Biochemist: A tryptophan sits on a strand of the chemotaxis protein CheW from Mesoaciditogaceae, and our antibody Fv is modelled against the surface around it.

The target is: MTVKAPEKPFEILGLIINDREYAVDIEMVELIVETPEIAKVPNSKDFLKGVMNLRGRIVPVVDTKKLTKSSGKESNPNSNIVITRIEDNEVGFLVDSVTEVMWVKPDEFDTTLKIDGSSYVKGVIMKGNRLLSFLDLAKIVKDEIDSNI

The starting Fv, numbered sequentially along each chain, is: VH: DVQLQESGPSLVKPSQTLSLTCSVTGDSITIGYWSWIRKFPGNRLEYMGYVFYGGKTYYNPSLKSRISITRDTSKNQYYLDLNSVTTEDTATYYCANDNLDYWGQGTLVTVSA VL: DIVLTQSPATLSVTPGNSVSLSCRASQSIDWLFHWYQQKSHESPRLLIKFISDRESGIPSRFSGSGSGTDFTLSINSVETEDFGMYFCQQSESKNPTFGGGTKLEIK

Structure prediction before any mutation:
């Protein structure tokens, strides 16, 4: 029984990381903020950019460029943090920019194709001439954040 | 639960600007498209436009020269300005989220001299 | 723009009977077609999304069907609380549009 591909349309938030388009499940997204000052955590893994203060709460910030094994290009001042809540964990994901929200139809999503080969990509969204890699945020939090925070 | 509430004047004179506020609770307006829709006498619904992250907008072409939708994320509010109104703009105005599954209760705006 | 044409404009029914409301589109719509109910002095309420997917809390007597350009909302055994306006709506195109509505009233 194959249950990986959705049977109905789902809604995503489009992202840019290293000039490539990604998508995340919008239902996991709480907030988008412009990147504030991030406090480095000593001896943390390189994907952990640090922590930020979000209205009195300490939120870990993940550098998505490190998780996609892209070049180590530094974040610029206009980068965004996508704040997510996954099983009561608040985690911020540092991205280069946010593009749009869109509906994805079942036939626009291919679970057998992965552009960058990352284990954190669930599949590829095909919207006209655009290809977006669909990130599995829950898997990133489970495998990388819970074990290191 | 998401809640939306329209506010603004109920009477606007012709040639003036109709200005409305939508106050949103239970969700952040930084995510998704935040919409304005109106319902004319006679029950015709018209999608007017939206505002998105970064202040990006979409406007119904029939309104493009007269409409402005803006937002203030610090107040979690977004706004409709409709310029140069006529009596044909008399309608109930609704704010709604991007999926149009959460609507405000609506506010009737009458355009009359 | 995709034009949605609803028929009939008014539908009179005795409670307990079943009805079907029609919506025709000027272009083919795949998935992003929805039905709304609006009772007097209320906001529109989403009934059916994605042609046939009932929203949570919507009674099973409501069902949606159709494909391409022809869509139907069916109400089996109409109840008194069902009277009001019904609108179809599409989000396939960048400019969402609504049908002109069908008024469901007591016969």
């Amino acid at each position: 029984m194959t249950v990986k591909a959705p049977e109905k349309p789902f809604e995503i938030l489009g992202l840019i990381i290293n000039d490539r388009e990604y998508a995340v499940d919008i239902e996991m997204v709480e907030l988008i903020v412009e990147t504030p000052e991030i406090a480095k955590v000593p001896n943390s893994k390189d994907f952990l950019k640090g922590v930020m203060n979000l209205r009195g709460r300490i939120v870990p910030v993940v550098d998505t460029k490190k998780l996609t094994k892209s070049s180590g290009k530094e974040s610029n001042p206009n980068s965004n943090i996508v704040i997510t809540r996954i099983e009561d964990n608040e985690v911020g994901f540092l991205v280069d920019s946010v593009t749009e929200v869109m509906w994805v139809k079942p036939d626009e999503f291919d679970t057998t194709l992965k552009i960058d080969g990352s284990s954190y990509v669930k599949g590829v969204i095909m919207k006209g001439n655009r290809l977006l890699s669909f990130l599995d945020l829950a898997k990133i939090v489970k495998d990388e954040i819970d074990s290191n925070i | 639960d998401v809640q939306l509430q329209e506010s603004g004047p109920s009477l606007v004179k012709p040639s003036q600007t109709l200005s409305l506020t939508c106050s949103v609770t239970g969700d952040s307006i930084t995510i998704g498209y935040w919409s304005w829709i109106r319902k004319f006498p006679g029950n015709r619904l018209e999608y007017m436009g939206y505002v998105f992250y970064g202040g990006k907008t979409y406007y119904n072409p029939s309104l493009k020269s007269r409409i402005s939708i803006t937002r203030d994320t610090s107040k979690n509010q977004y706004y409709l300005d409709l310029n140069s109104v006529t009596t044909e703009d008399t309608a109930t105005y609704y704010c709604a989220n991007d999926n149009l599954d959460y609507w405000g209760q609506g506010t009737l705006v009458t355009v009359s001299a | 723009d995709i034009v949605l044409t609803q028929s009939p404009a008014t539908l009179s029914v005795t409670p307990g009977n079943s009805v079907s409301l029609s919506c025709r589109a000027s272009q083919s719509i795949d998935w992003l077609f929805h039905w709304y109910q609006q009772k007097s002095h209320e906001s529109p309420r989403l009934l059916i999304k994605f042609i046939s997917d009932r929203e949570s809390g919507i009674p099973s007597r409501f069902s949606g069907s159709g494909s391409g350009t022809d869509f139907t909302l069916s109400i089996n055994s109409v109840e008194t609380e069902d009277f009001g306006m019904y609108f179809c709506q599409q989000s396939e195109s960048k400019n969402p549009t609504f049908g002109g509505g069908t008024k469901l009233e007591i016969k």

How do they meet?

Structural biologist: That tryptophan, target W103, lies against light-chain L32 and F50 and heavy-chain N99. Heavy-chain loops cover the neighbouring strands, while light-chain loops reach target K8 and K105. Every structure and effect on binding here is a computational judgement from a predicted interface, not a measurement.

Biochemist: With light-chain F to H at position 50, does the binder become less sticky?

Structural biologist: Yes, far less, by prediction. The phenylalanine rests on target P9 and W103, while the histidine mutant cannot be placed reliably. A smaller, more polar ring probably suits that nonpolar patch poorly.

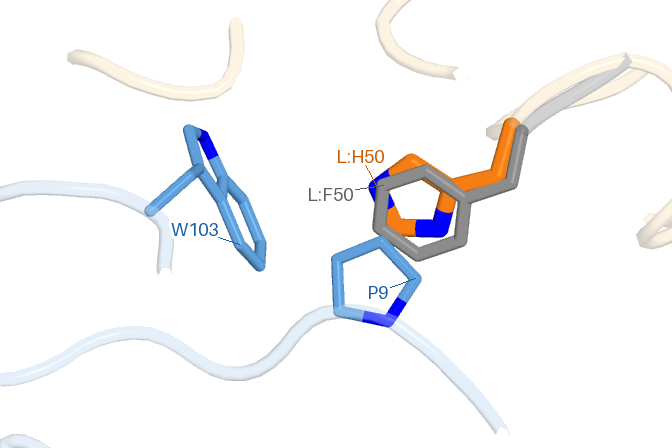
Light-chain F to H at position 50, overlaid on the earlier pose near target P9 and W103, with the old side chain gray, the new orange and the target blue. Each close-up shows one of several predicted models, with close polar atoms joined by dashes; only those that persist from model to model count as bonds in the text.

Biochemist: How would you describe the impact of heavy-chain K to R at position 56?

Structural biologist: Positive, the model says. Lysine only grazes target T99, whereas arginine hydrogen-bonds to the backbone of V98 and T99, perhaps helped by its reach and extra donors. This becomes the working design.

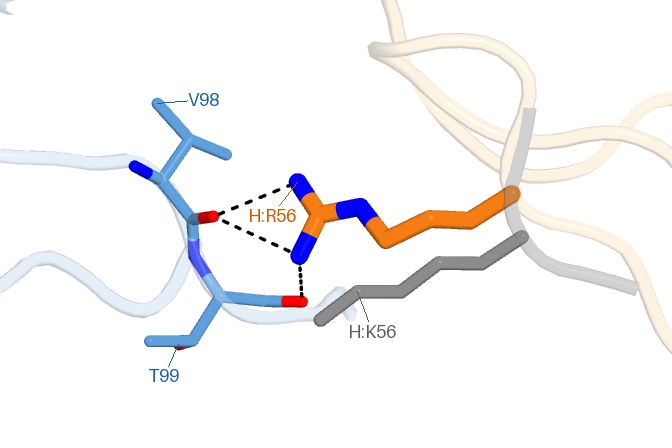
Heavy-chain K to R at position 56, beside target V98 and T99.

Biochemist: Characterise the effect of light-chain E to Q at position 92.

Structural biologist: Very unfavourable: predicted binding suffers badly. Glutamate forms a salt bridge with target K105, and with glutamine no dependable pose emerges. Their shapes are similar, so the charge seems to matter. We keep glutamate.

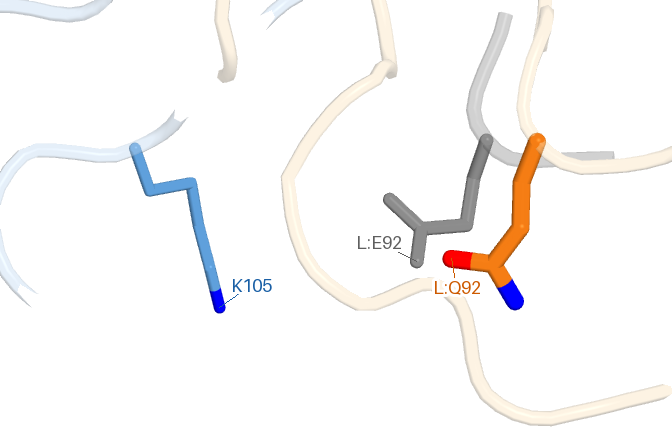
Light-chain E to Q at position 92, beside target K105.

Biochemist: Is it less sticky with heavy-chain F to K at position 52 and Y to W at position 53?

Structural biologist: Yes, it is predicted to be. Lysine trades packing along target V98 to V101 for a salt bridge with E100. Tryptophan lies against target I32 and V98 but lacks tyrosine's hydrogen bond to N80. Light-chain contacts with target K105 also rearrange. The new charge pairing apparently cannot cover the losses, though neither mutation is isolated.

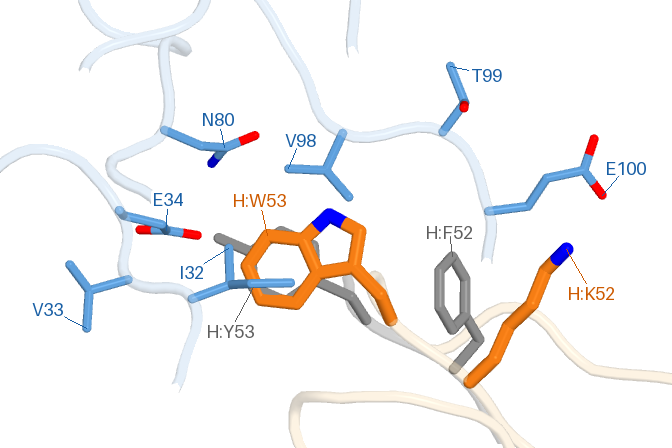
Heavy-chain F to K at position 52 and Y to W at position 53, among target I32, N80, V98 and E100.

Biochemist: What is the impact of heavy-chain R to N at position 56 with D to S at position 98?

Structural biologist: Negligible, by prediction. Asparagine gives up arginine's backbone hydrogen bonds, while serine removes a negative charge near target E11. A loss and a gain may cancel, or both may be small. The working design stands.

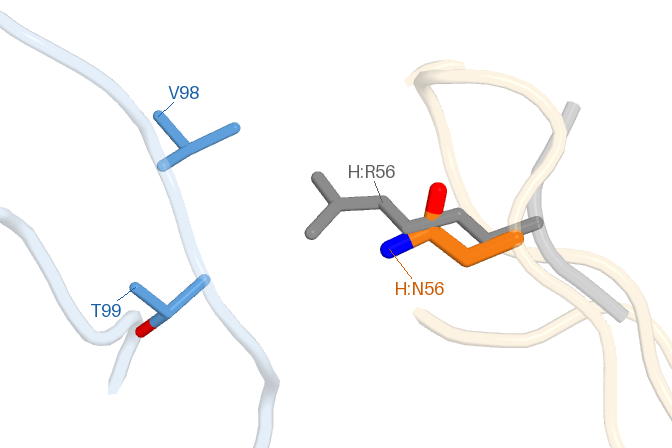
Heavy-chain R to N at position 56, beside target V98 and T99.

Biochemist: Characterise heavy-chain F to Y at position 52.

Structural biologist: Strongly unfavourable for computed binding. Phenylalanine lies along target V98 to V101, but the tyrosine mutant has no trustworthy placement. Perhaps the added hydroxyl finds neither room nor a partner.

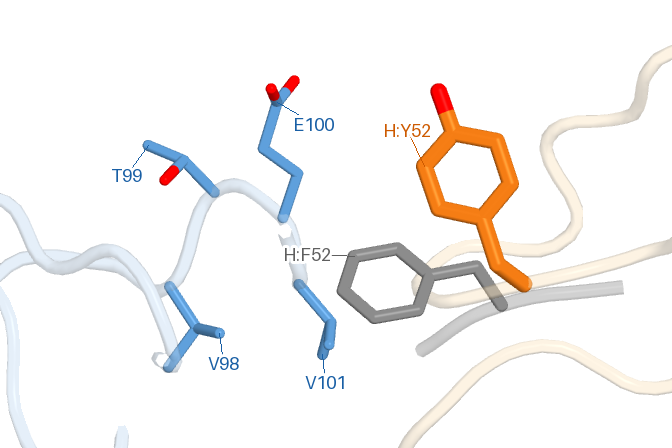
Heavy-chain F to Y at position 52, beside target V98 to V101.

Biochemist: Does it lose stickiness with heavy-chain Y to R at position 33 and light-chain F to I at position 50?

Structural biologist: Yes, a great deal, in the model. Tyrosine packs against target V101 and hydrogen-bonds to its backbone; arginine instead pairs with E11. Isoleucine still touches target P9 and W103, but light-chain D30 and L32 lose their earlier contacts with K105. Either missing ring could be responsible.

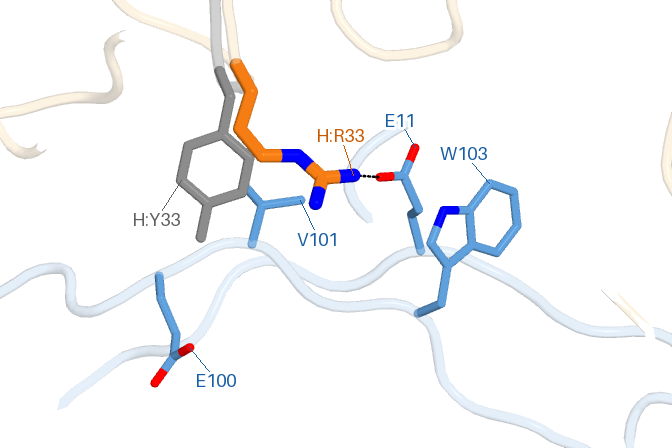
Heavy-chain Y to R at position 33, near target E11, V101 and W103.

Biochemist: How would you describe heavy-chain S to N at position 28 with Y to V at position 33?

Structural biologist: Very negative, the prediction says. Position 28 only brushes the target either way. Valine scarcely reaches target V101 and cannot replace tyrosine's hydrogen bond, and bonds elsewhere to E11 and K105 disappear. I suspect the tyrosine's loss, without being able to separate the mutations.

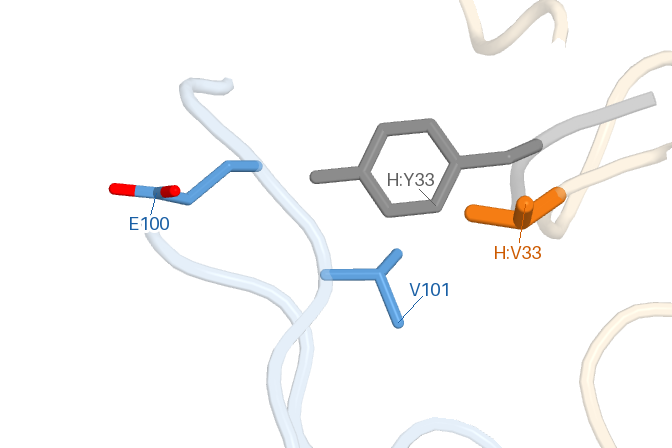
Heavy-chain Y to V at position 33, beside target E100 and V101.

Biochemist: Characterise heavy-chain D to E at position 98 with light-chain D to L at position 30.

Structural biologist: Highly unfavourable for predicted binding, and the pose becomes uncertain. The heavy-chain aspartate sits near target E11, and glutamate might push that like charge closer. The light-chain aspartate, near target D107, bonds through its backbone to K105, which leucine might disturb. Both explanations are guesses.

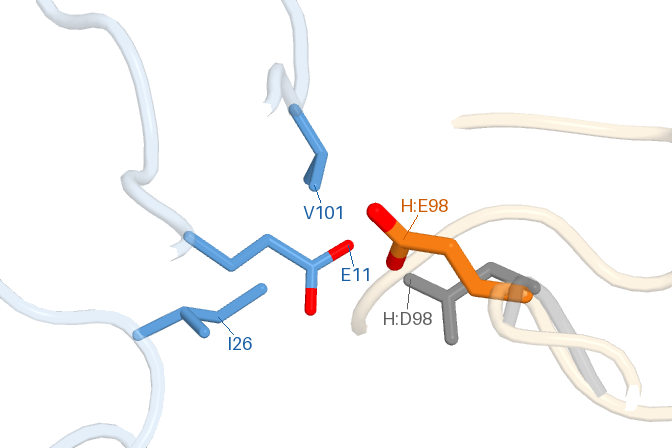
Heavy-chain D to E at position 98, overlaid on the earlier pose near target E11, I26 and V101.

Biochemist: With heavy-chain G to S at position 54 and D to H at position 98, is it less sticky?

Structural biologist: No, it is predicted to be stickier. Histidine packs against target E11 and hydrogen-bonds to it, where aspartate offered a like charge. Position 54 makes no lasting contact either way. Turning repulsion into a partnership is a plausible cause, though serine may contribute and nearby packing shifts too. Both mutations join the working design.

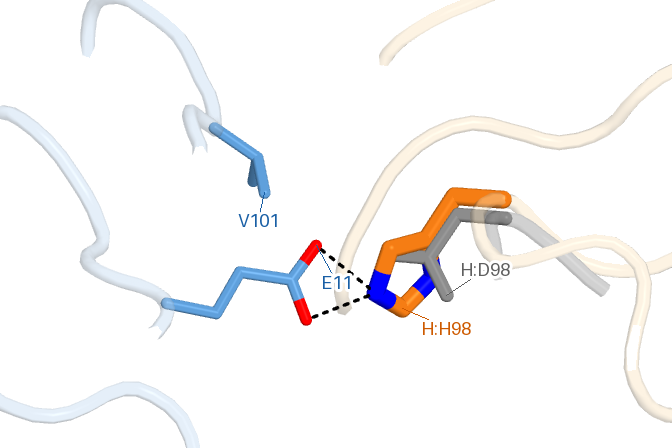
Heavy-chain D to H at position 98, beside target E11 and V101.

Biochemist: What is the impact of heavy-chain I to V at position 31 with light-chain E to M at position 55?

Structural biologist: Positive, as computed. Valine keeps isoleucine's packing on target I26, V29 and L31 but lets go of E30 and I32, while heavy-chain F52 regains contact with V101, lost in the previous step. Neither light-chain residue steadily touches the target. The contacts don't clearly explain the gain, but both mutations are carried forward.

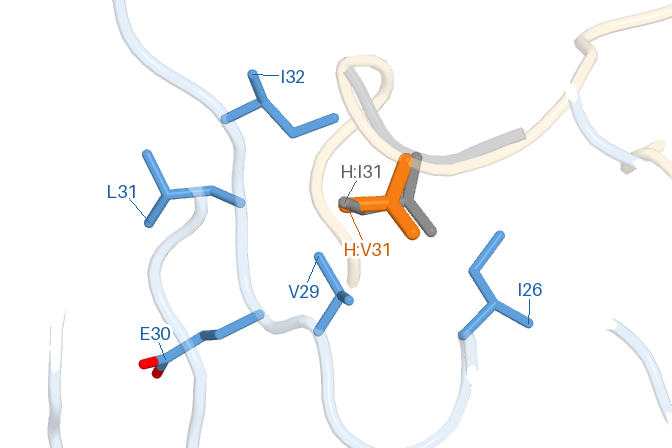
Heavy-chain I to V at position 31, among target I26 and V29 to I32.

Biochemist: Characterise heavy-chain Y to T at position 33 with light-chain F to A at position 50.

Structural biologist: Very unfavourable: modelled binding falls sharply. The tyrosine's contacts with target E100 and V101 vanish, as do the phenylalanine's with P9 and W103. Both replacements are presumably too short, and a new salt bridge from heavy-chain R56 to target E100 does not rescue the mutant.

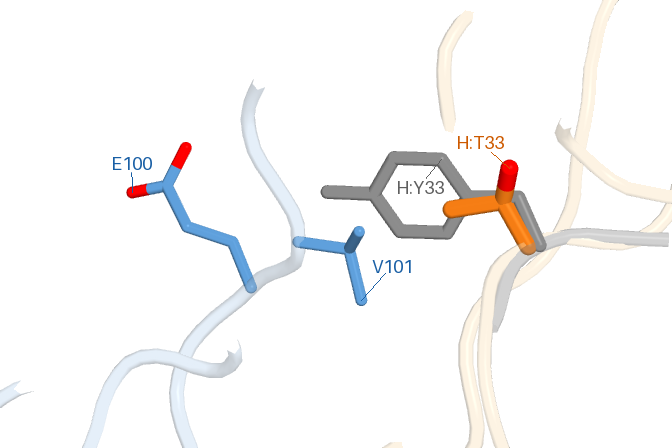
Heavy-chain Y to T at position 33, beside target E100 and V101.

Biochemist: Does heavy-chain T to P at position 30 with F to G at position 52 make it less sticky?

Structural biologist: Yes, much less, by prediction. Proline loses threonine's packing and hydrogen bond at target I32, and glycine abandons L13 and V98 to V101. Heavy-chain Y33 and Y53 also lose hydrogen bonds, suggesting that the disruption spreads.

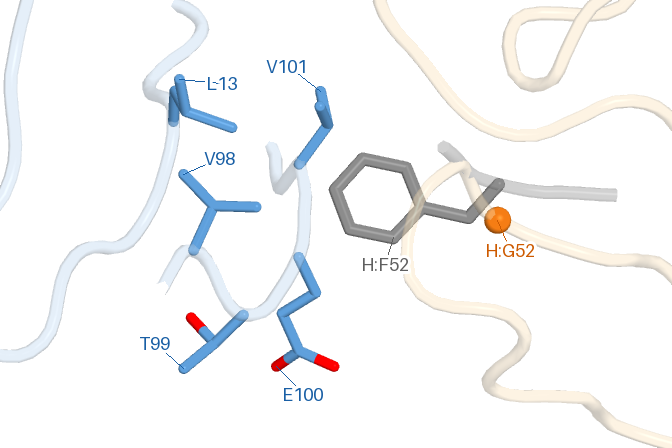
Heavy-chain F to G at position 52, beside target L13 and V98 to V101.

Biochemist: How would you describe heavy-chain V to N at position 31 with Y to F at position 53?

Structural biologist: Strongly negative, in the model. Asparagine gains a hydrogen bond to target V29's backbone but loses L31, putting a polar group among greasy residues. Phenylalanine keeps tyrosine's packing, without its hydrogen bonds to target N80 and the E34 backbone. Either change could be costly.

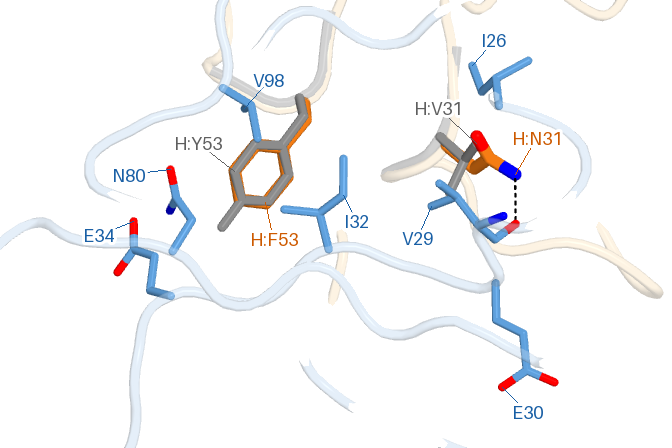
Heavy-chain V to N at position 31 and Y to F at position 53, among target I26, V29, E34 and N80.

Biochemist: Characterise heavy-chain R to S at position 56.

Structural biologist: Neutral: predicted binding is essentially unaltered. Arginine's remaining hydrogen bond, to target T99's backbone, goes, and serine makes no lasting contact. That bond seems dispensable here, so it may not fully explain the earlier gain over lysine. The working design keeps arginine.

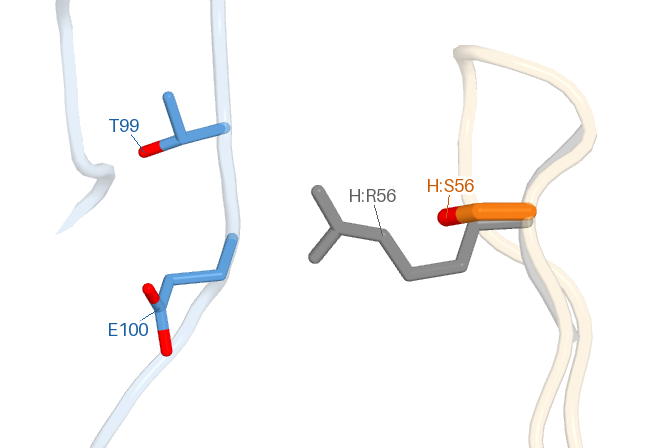
Heavy-chain R to S at position 56, beside target T99 and E100.

Biochemist: Is it less sticky with heavy-chain S to I at position 28 and light-chain D to S at position 30?

Structural biologist: Yes, far less, as computed. Isoleucine only skims target L31, where serine packed, and heavy-chain T30 loses its packing on I32. The light-chain serine still hydrogen-bonds to target K105 and removes a like charge near D107, so the contacts hardly explain such a large drop.

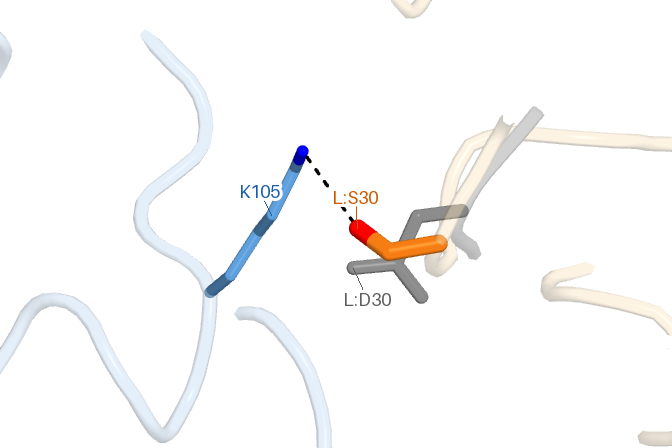
Light-chain D to S at position 30, beside target K105.

Biochemist: Which design comes out best?

Structural biologist: The one with heavy-chain V31, S54, R56 and H98 and light-chain M55. It has a confident modelled interface and is predicted to bind far better than the start.

Its sequence is: VH: DVQLQESGPSLVKPSQTLSLTCSVTGDSITVGYWSWIRKFPGNRLEYMGYVFYSGRTYYNPSLKSRISITRDTSKNQYYLDLNSVTTEDTATYYCANHNLDYWGQGTLVTVSA VL: DIVLTQSPATLSVTPGNSVSLSCRASQSIDWLFHWYQQKSHESPRLLIKFISDRMSGIPSRFSGSGSGTDFTLSINSVETEDFGMYFCQQSESKNPTFGGGTKLEIK

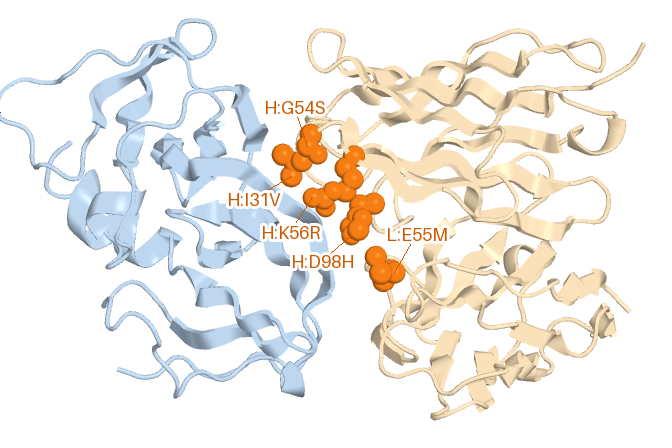
The whole final complex, target pale blue and binder pale orange, with side chains that differ from the start as orange spheres.

Biochemist: What does this target want from a binder?

Structural biologist: The predictions favour phenylalanine at light-chain 50 against target P9 and W103, phenylalanine at heavy-chain 52 along V98 to V101, and a negative charge at light-chain 92 facing K105. Single mutations support each.

Paired mutations suggest keeping the heavy-chain tyrosines at 33 and 53, which both pack and hydrogen-bond, and threonine at 30 beside target I32. They also favour a small hydrophobic residue at heavy-chain 31, histidine rather than an acid at 98 facing target E11, and retaining light-chain D30. Heavy-chain 56 is more forgiving.

Avoid shrinking those aromatic residues, making the phenylalanines more polar, or trading ring packing for a salt bridge: each such mutant is predicted to bind worse.